Changes to a minibinder against a Xanthobacter PemK/MazF toxin

The target, a type II toxin-antitoxin system PemK/MazF family toxin from Xanthobacter: MSTNPLMPGRIVHYVLPETNPRAGEIRPAIIVRVNTGLDHPGLGGLCNLKVVTDGPNDDFLPDLWVGSVPFSEQPEPGCWSWPRPVGLERPRS

The starting design, a minibinder of 67 residues: SMSPKQRRRALLRELQAVEQRIVRGVSPELVREAEALAVEIAGDDPELLAAVRQSVRDTIAEARRRQ

Co-folded model of the target and the binder:
Amino acid sequence: MSTNPLMPGRIVHYVLPETNPRAGEIRPAIIVRVNTGLDHPGLGGLCNLKVVTDGPNDDFLPDLWVGSVPFSEQPEPGCWSWPRPVGLERPRS
Amino acid sequence: SMSPKQRRRALLRELQAVEQRIVRGVSPELVREAEALAVEIAGDDPELLAAVRQSVRDTIAEARRRQ
Repeated sequence: MSTNPLMPGRIVHYVLPETNPRAGEIRPAIIVRVNTGLDHPGLGGLCNLKVVTDGPNDDFLPDLWVGSVPFSEQPEPGCWSWPRPVGLERPRS
Repeated sequence: SMSPKQRRRALLRELQAVEQRIVRGVSPELVREAEALAVEIAGDDPELLAAVRQSVRDTIAEARRRQ
């Protein structure tokens, strides 16, 4: 995750905020503008997103536009995160 | 008590809520609220202030396009 360059066009995960009826759910989103880089000391990874809505679960809205979205390493409402990789964890045996 | 980073994150969630209302219909009251939040989020960081203000301007422009 830390090796992914932050740039417009990246597919990311956005967690719906507390103001949304589906708060806490994750939607795919496209970064359309990077406003601060990930290493900005005040607030890294501030982006504008075009969020891909989930048809009937988002009132059939065609998309969501969300500005001012910060990066979070863990999924948190109102933040974007890198999608979780599909990878192997160490066996727990 | 909240750390400065946690406080800034909380203020950003508030700004996002205002921006979602703006997307549904721009009003002077909502714009004033978004601008006040941008100033509060940035504190004395002028680069951050410019970035958040740009995000607010982009949101207003998108809202007007959707009208």

The site spanned several target strands and their flanking loops. Binder helix 1 ran along the target's Trp65 to Pro70 stretch and touched Leu43, while helix 3 faced the target's Arg33, Asn35, Asn48 and Trp65. Both helices met the target's Ser68.

Every effect described here rests on a prediction model's assessment of the interface, so structures and outcomes alike were computed, not measured. Each trial made one change to the template, the best design at that point, and was compared with it.

1. S55L, in helix 3, was predicted to bind far worse than the template. The binder's Ser55 had hydrogen bonded to the target's Asn48 and Ser68. Leucine gave up those bonds and lay against the target's Asn35, Leu38 and Ser68, while contacts shifted along both helices. The larger side chain probably disturbed how the binder sat.

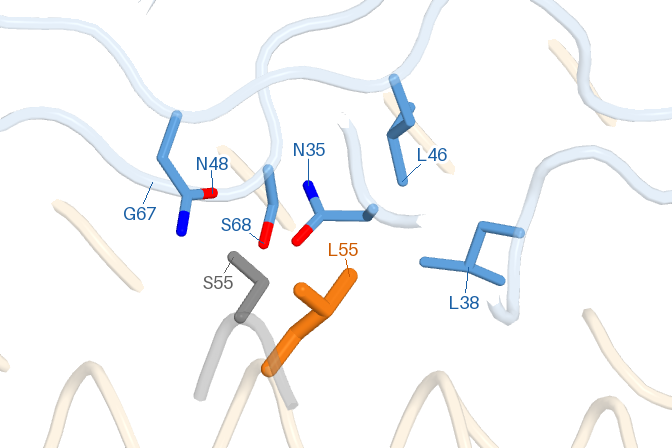
S55L near Asn35, Asn48 and Ser68, with the old side chain gray, the new one orange and target residues blue. Here and below, any dashes link polar atoms that lie close in one sampled model; the text counts only contacts that most of the models share.

2. R9G, in helix 1, performed about the same in silico and was not kept. Arginine had made a salt bridge with the target's Glu76, bonded to the Phe71 backbone and touched Ser72. Glycine held no lasting contact, which suggests that these interactions contributed little, however favorable they looked.

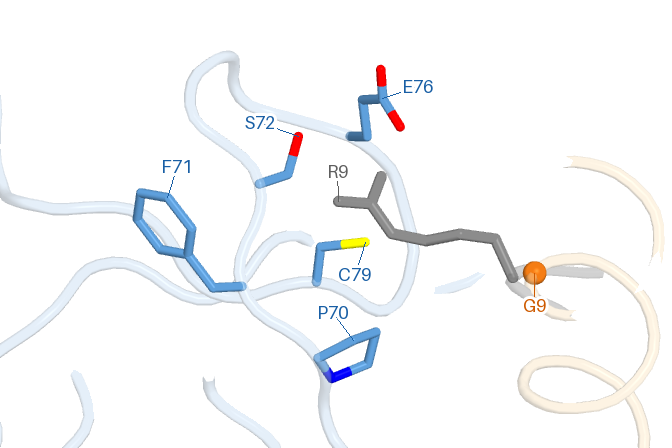
R9G with the target's Phe71, Ser72 and Glu76.

3. With L15H, in helix 1, the design underperformed in silico. Leucine had rested against the target's Ser68. Histidine found no stable partner, and the binder's Ser55 also lost its packing against Ser68. A nonpolar side chain here may help both helices close around that serine.

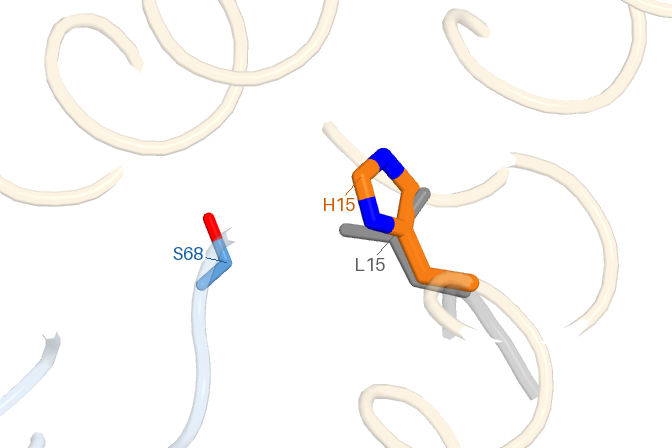
L15H beside the target's Ser68.

4. R13N, in helix 1, was predicted to bind better and became the template. Arginine had only grazed the target's Glu18 and Pro77, and asparagine was just as loosely placed near Pro17, Pro77 and Gly78. The binder's Leu12 also lost contact with the target's Leu46. These contacts did not explain the gain.

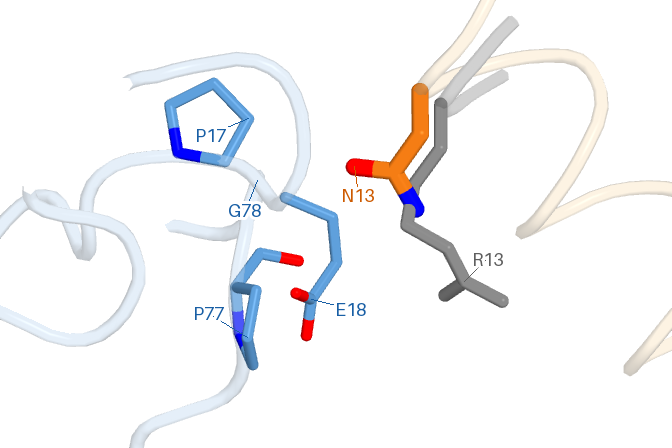
R13N with the target's Pro17, Glu18, Pro77 and Gly78.

5. S55A outperformed the template in silico and was carried forward with R13N. Alanine surrendered the serine's hydrogen bonds to the target's Asn48 and Ser68 and nestled against Gly67 and Ser68. A hydroxyl must shed water to enter an interface, and its bonds here may not have repaid that cost. Unlike leucine, alanine offered a nonpolar surface without added bulk.

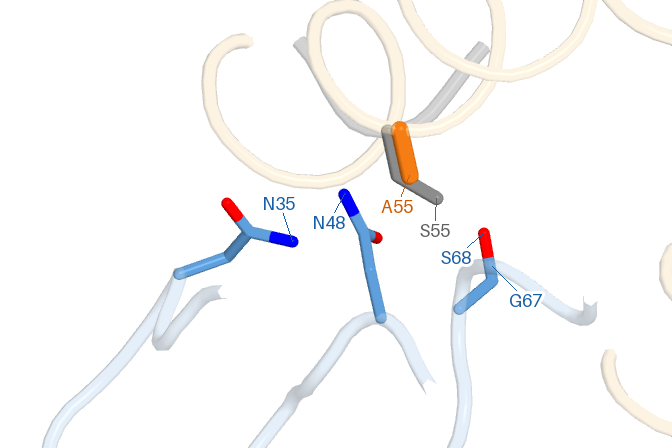
S55A near the target's Asn48, Gly67 and Ser68.

6. Q54W, in helix 3, gave a design predicted to bind worse. Glutamine had lain against the target's Arg33, and tryptophan did the same, so the contacts left the loss unexplained. An aromatic ring can stack well on arginine, but here the pairing brought no net benefit.

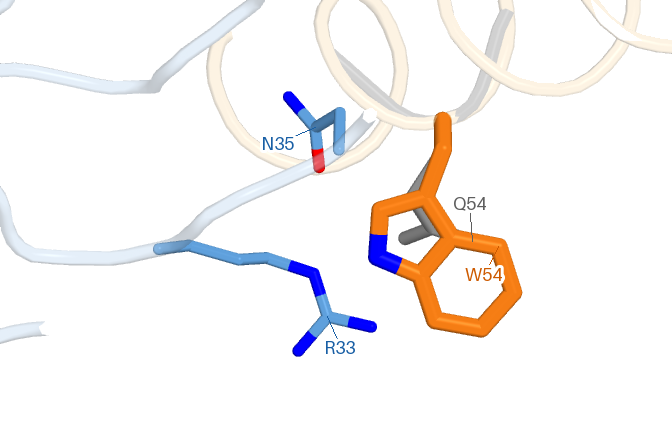
Q54W with the target's Arg33 and Asn35.

7. Q20V, in helix 1, left predicted binding about level, and the template stayed. Glutamine's hydrogen bond to the target's Trp65 backbone disappeared, and valine only skimmed Leu64, Trp65 and Val66. Either the bond mattered little, or new contacts from the binder's Gln16 and Arg24, to the target's Val69 and Leu61 respectively, made up for it.

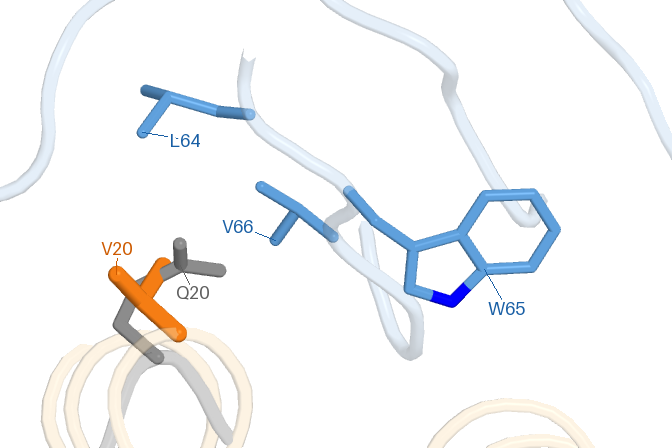
Q20V beside the target's Leu64, Trp65 and Val66.

8. Q16H, in helix 1, underperformed in silico by a wide margin. In the template, glutamine hydrogen bonded to the target's Tyr14 and the backbones of Ser68 and Gly78. Histidine bonded to the Gly67 and Ser68 backbones but lost Tyr14 and Gly78. The binder's Asn13 also lost contacts it had by then formed with the target's Pro17 and Glu18. The rigid ring apparently could not bridge the same segments as the flexible amide side chain.

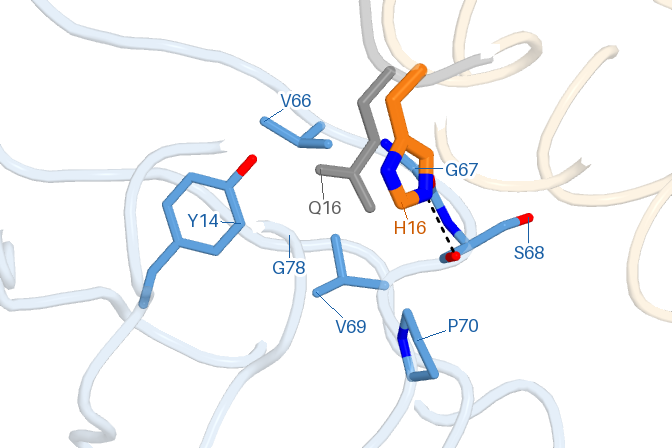
Q16H among the target's Tyr14, Gly67, Ser68 and Gly78.

9. After D58Y, in helix 3, the design was predicted to bind far worse. Aspartate had formed a salt bridge with the target's Arg33 and a hydrogen bond with Asn48. Tyrosine still touched and hydrogen bonded to Arg33, but the charge pairing and the Asn48 bond were gone, and the binder's Gln54 left Arg33. A short acidic side chain seemed to suit this polar patch.

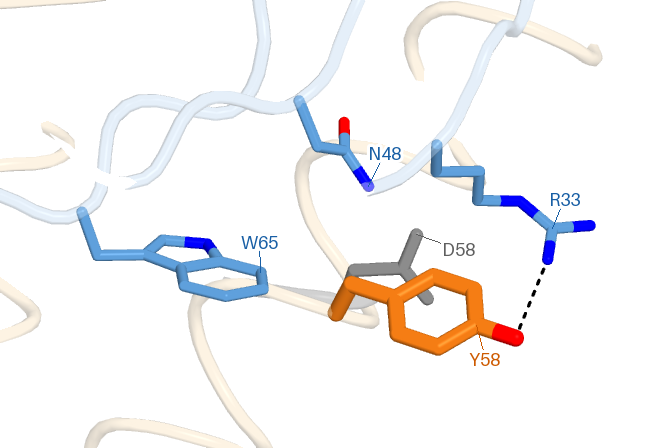
D58Y with the target's Arg33, Asn48 and Trp65.

10. N13I roughly matched the template in silico and was not adopted. The template's asparagine touched the target's Pro17 and Glu18 and bonded to the backbones of Glu18 and Pro77. Isoleucine kept only the Pro17 contact, so those hydrogen bonds appeared dispensable.

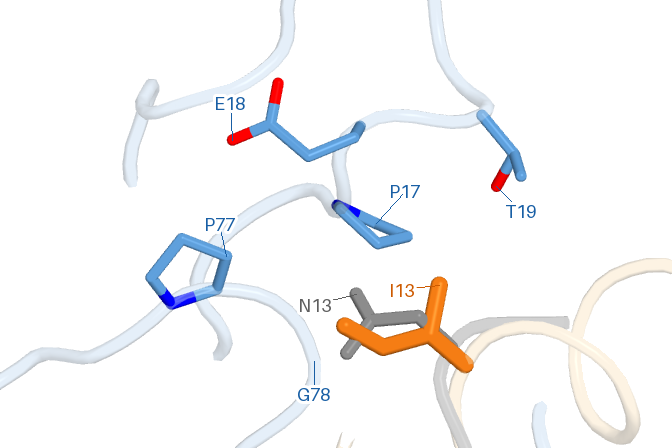
N13I near the target's Pro17, Glu18 and Pro77.

11. E14S, in helix 1, made no appreciable difference to predicted binding, and the template stood. Glutamate had merely brushed the target's Thr19, and serine had no persistent contact, consistent with a position at the margin of the interface.

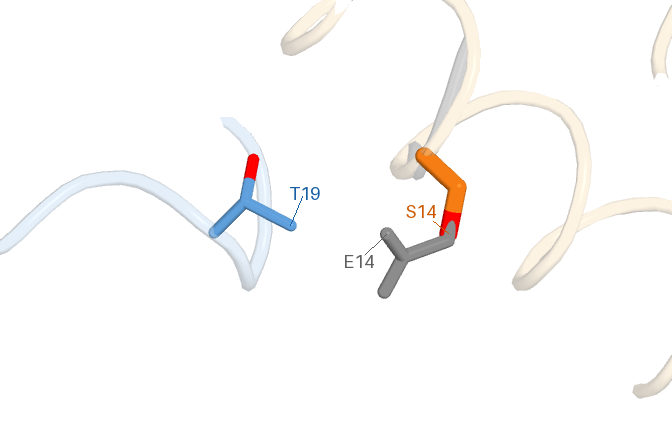
E14S beside the target's Thr19.

12. E19Y, in helix 1, heavily underperformed in silico. Glutamate had lain against the target's Gly67 and hydrogen bonded to its backbone and to Ser68. The tyrosine variant could not be placed reliably, so its contacts were unknown. Lost bonds and a bulky ring close to the target backbone were plausible causes.

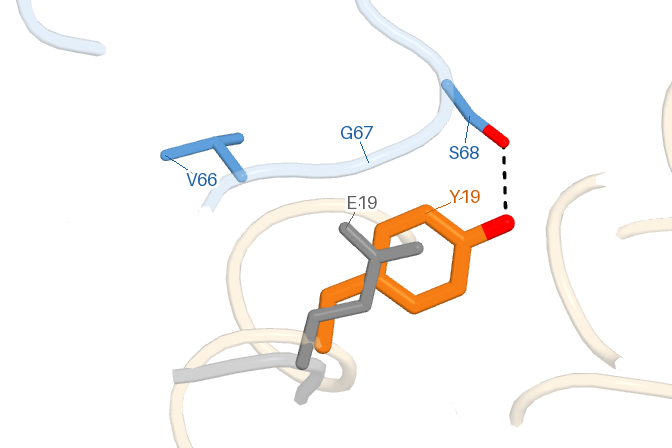
E19Y with the target's Val66, Gly67 and Ser68.

13. A55H was predicted to bind far worse. Alanine had fitted against the target's Gly67 and Ser68, whereas histidine gained a bond to the Gly67 backbone but lost Ser68. The binder's Asn13 and Gln54 lost contacts too. Taken with the leucine result, this pointed to a size limit at position 55, whether the side chain was polar or not.

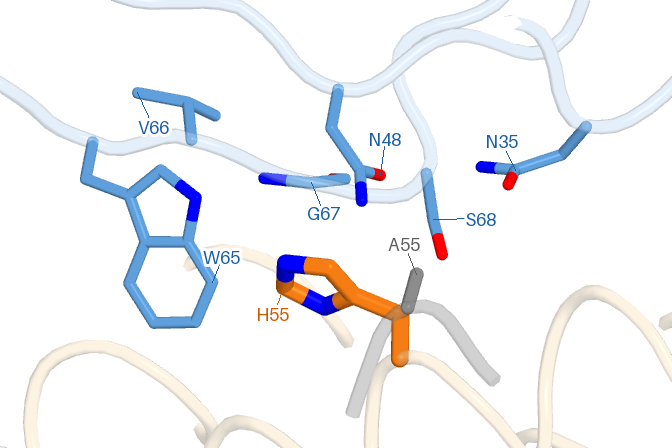
A55H among the target's Asn35, Asn48, Gly67 and Ser68.

14. With N13V, predicted binding was about unchanged, and asparagine stayed. Like isoleucine, valine touched the target's Pro17 without bonding to the Glu18 and Pro77 backbones. Since all these neutral residues performed alike, the gain from R13N may have come from removing the long, charged arginine.

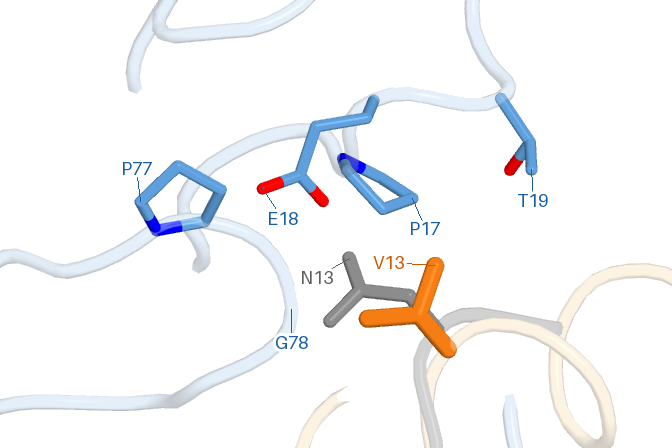
N13V with the target's Pro17, Glu18 and Pro77.

15. D45Y, in the loop before helix 3, underperformed the template in silico. Aspartate had hydrogen bonded to the target's His40, while tyrosine spread over His40, Pro41 and Gly42 without that bond. Broader contact apparently did not replace a specific polar interaction.

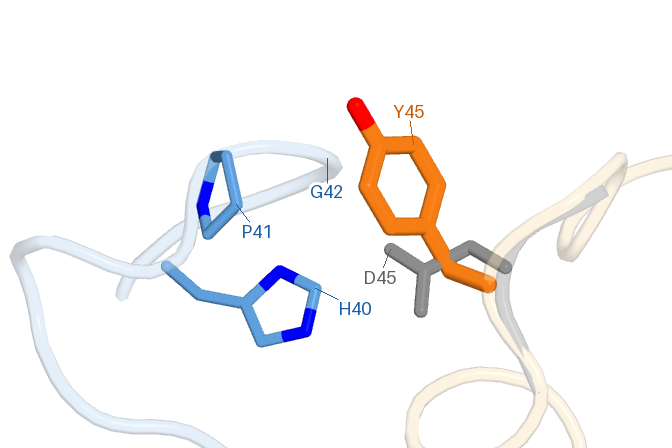
D45Y beside the target's His40, Pro41 and Gly42.

16. R9H was predicted to bind about as well as the template and was not kept. In this template, arginine touched only the target's Cys79, and histidine made faint contact with Glu76 and Cys79. As with glycine, the result suggested that little depended on this side chain.

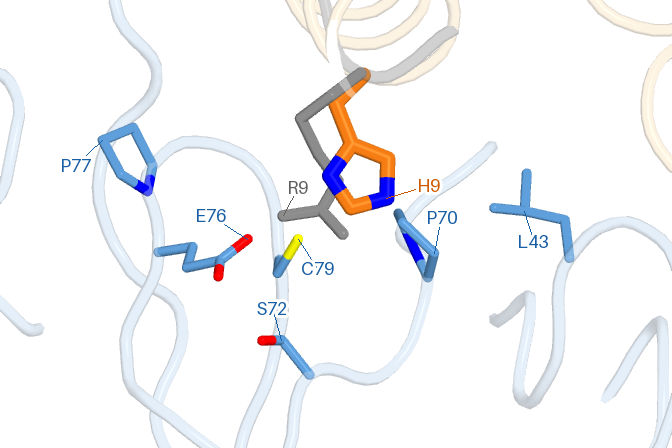
R9H near the target's Pro70, Glu76 and Cys79.

The best design overall carried R13N/S55A and was predicted to bind far better than the start, with a confidently modelled interface.

Its sequence: SMSPKQRRRALLNELQAVEQRIVRGVSPELVREAEALAVEIAGDDPELLAAVRQAVRDTIAEARRRQ

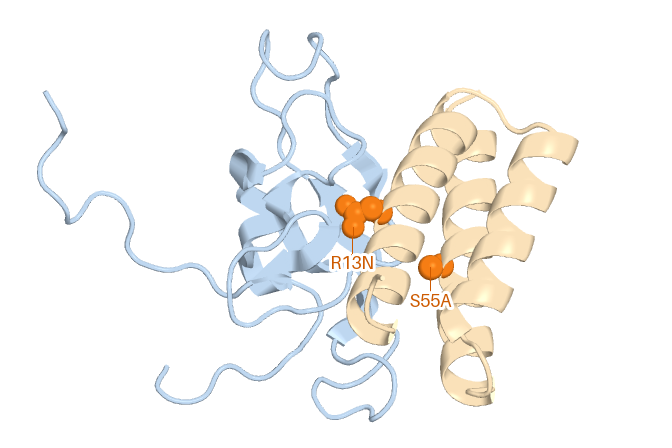
The final complex, with the target pale blue, the binder pale orange and the side chains changed by R13N/S55A as orange spheres.

The predictions favored a close fit around the target's Gly67 and Ser68. On the binder, that meant a small side chain at position 55, with alanine the best tried, nonpolar Leu15, and Gln16 and Glu19 hydrogen bonding to the target's backbone and side chains. They also favored short acidic residues at binder positions 58, facing the target's Arg33 and Asn48, and 45, facing His40. Binder position 13 did better with a compact neutral residue than with arginine, while positions 9, 14 and 20 tolerated the changes tried. The changes to avoid were added bulk at position 55 and the rings tried at 15, 16, 19, 45, 54 and 58, which lowered predicted binding even when they made new contacts.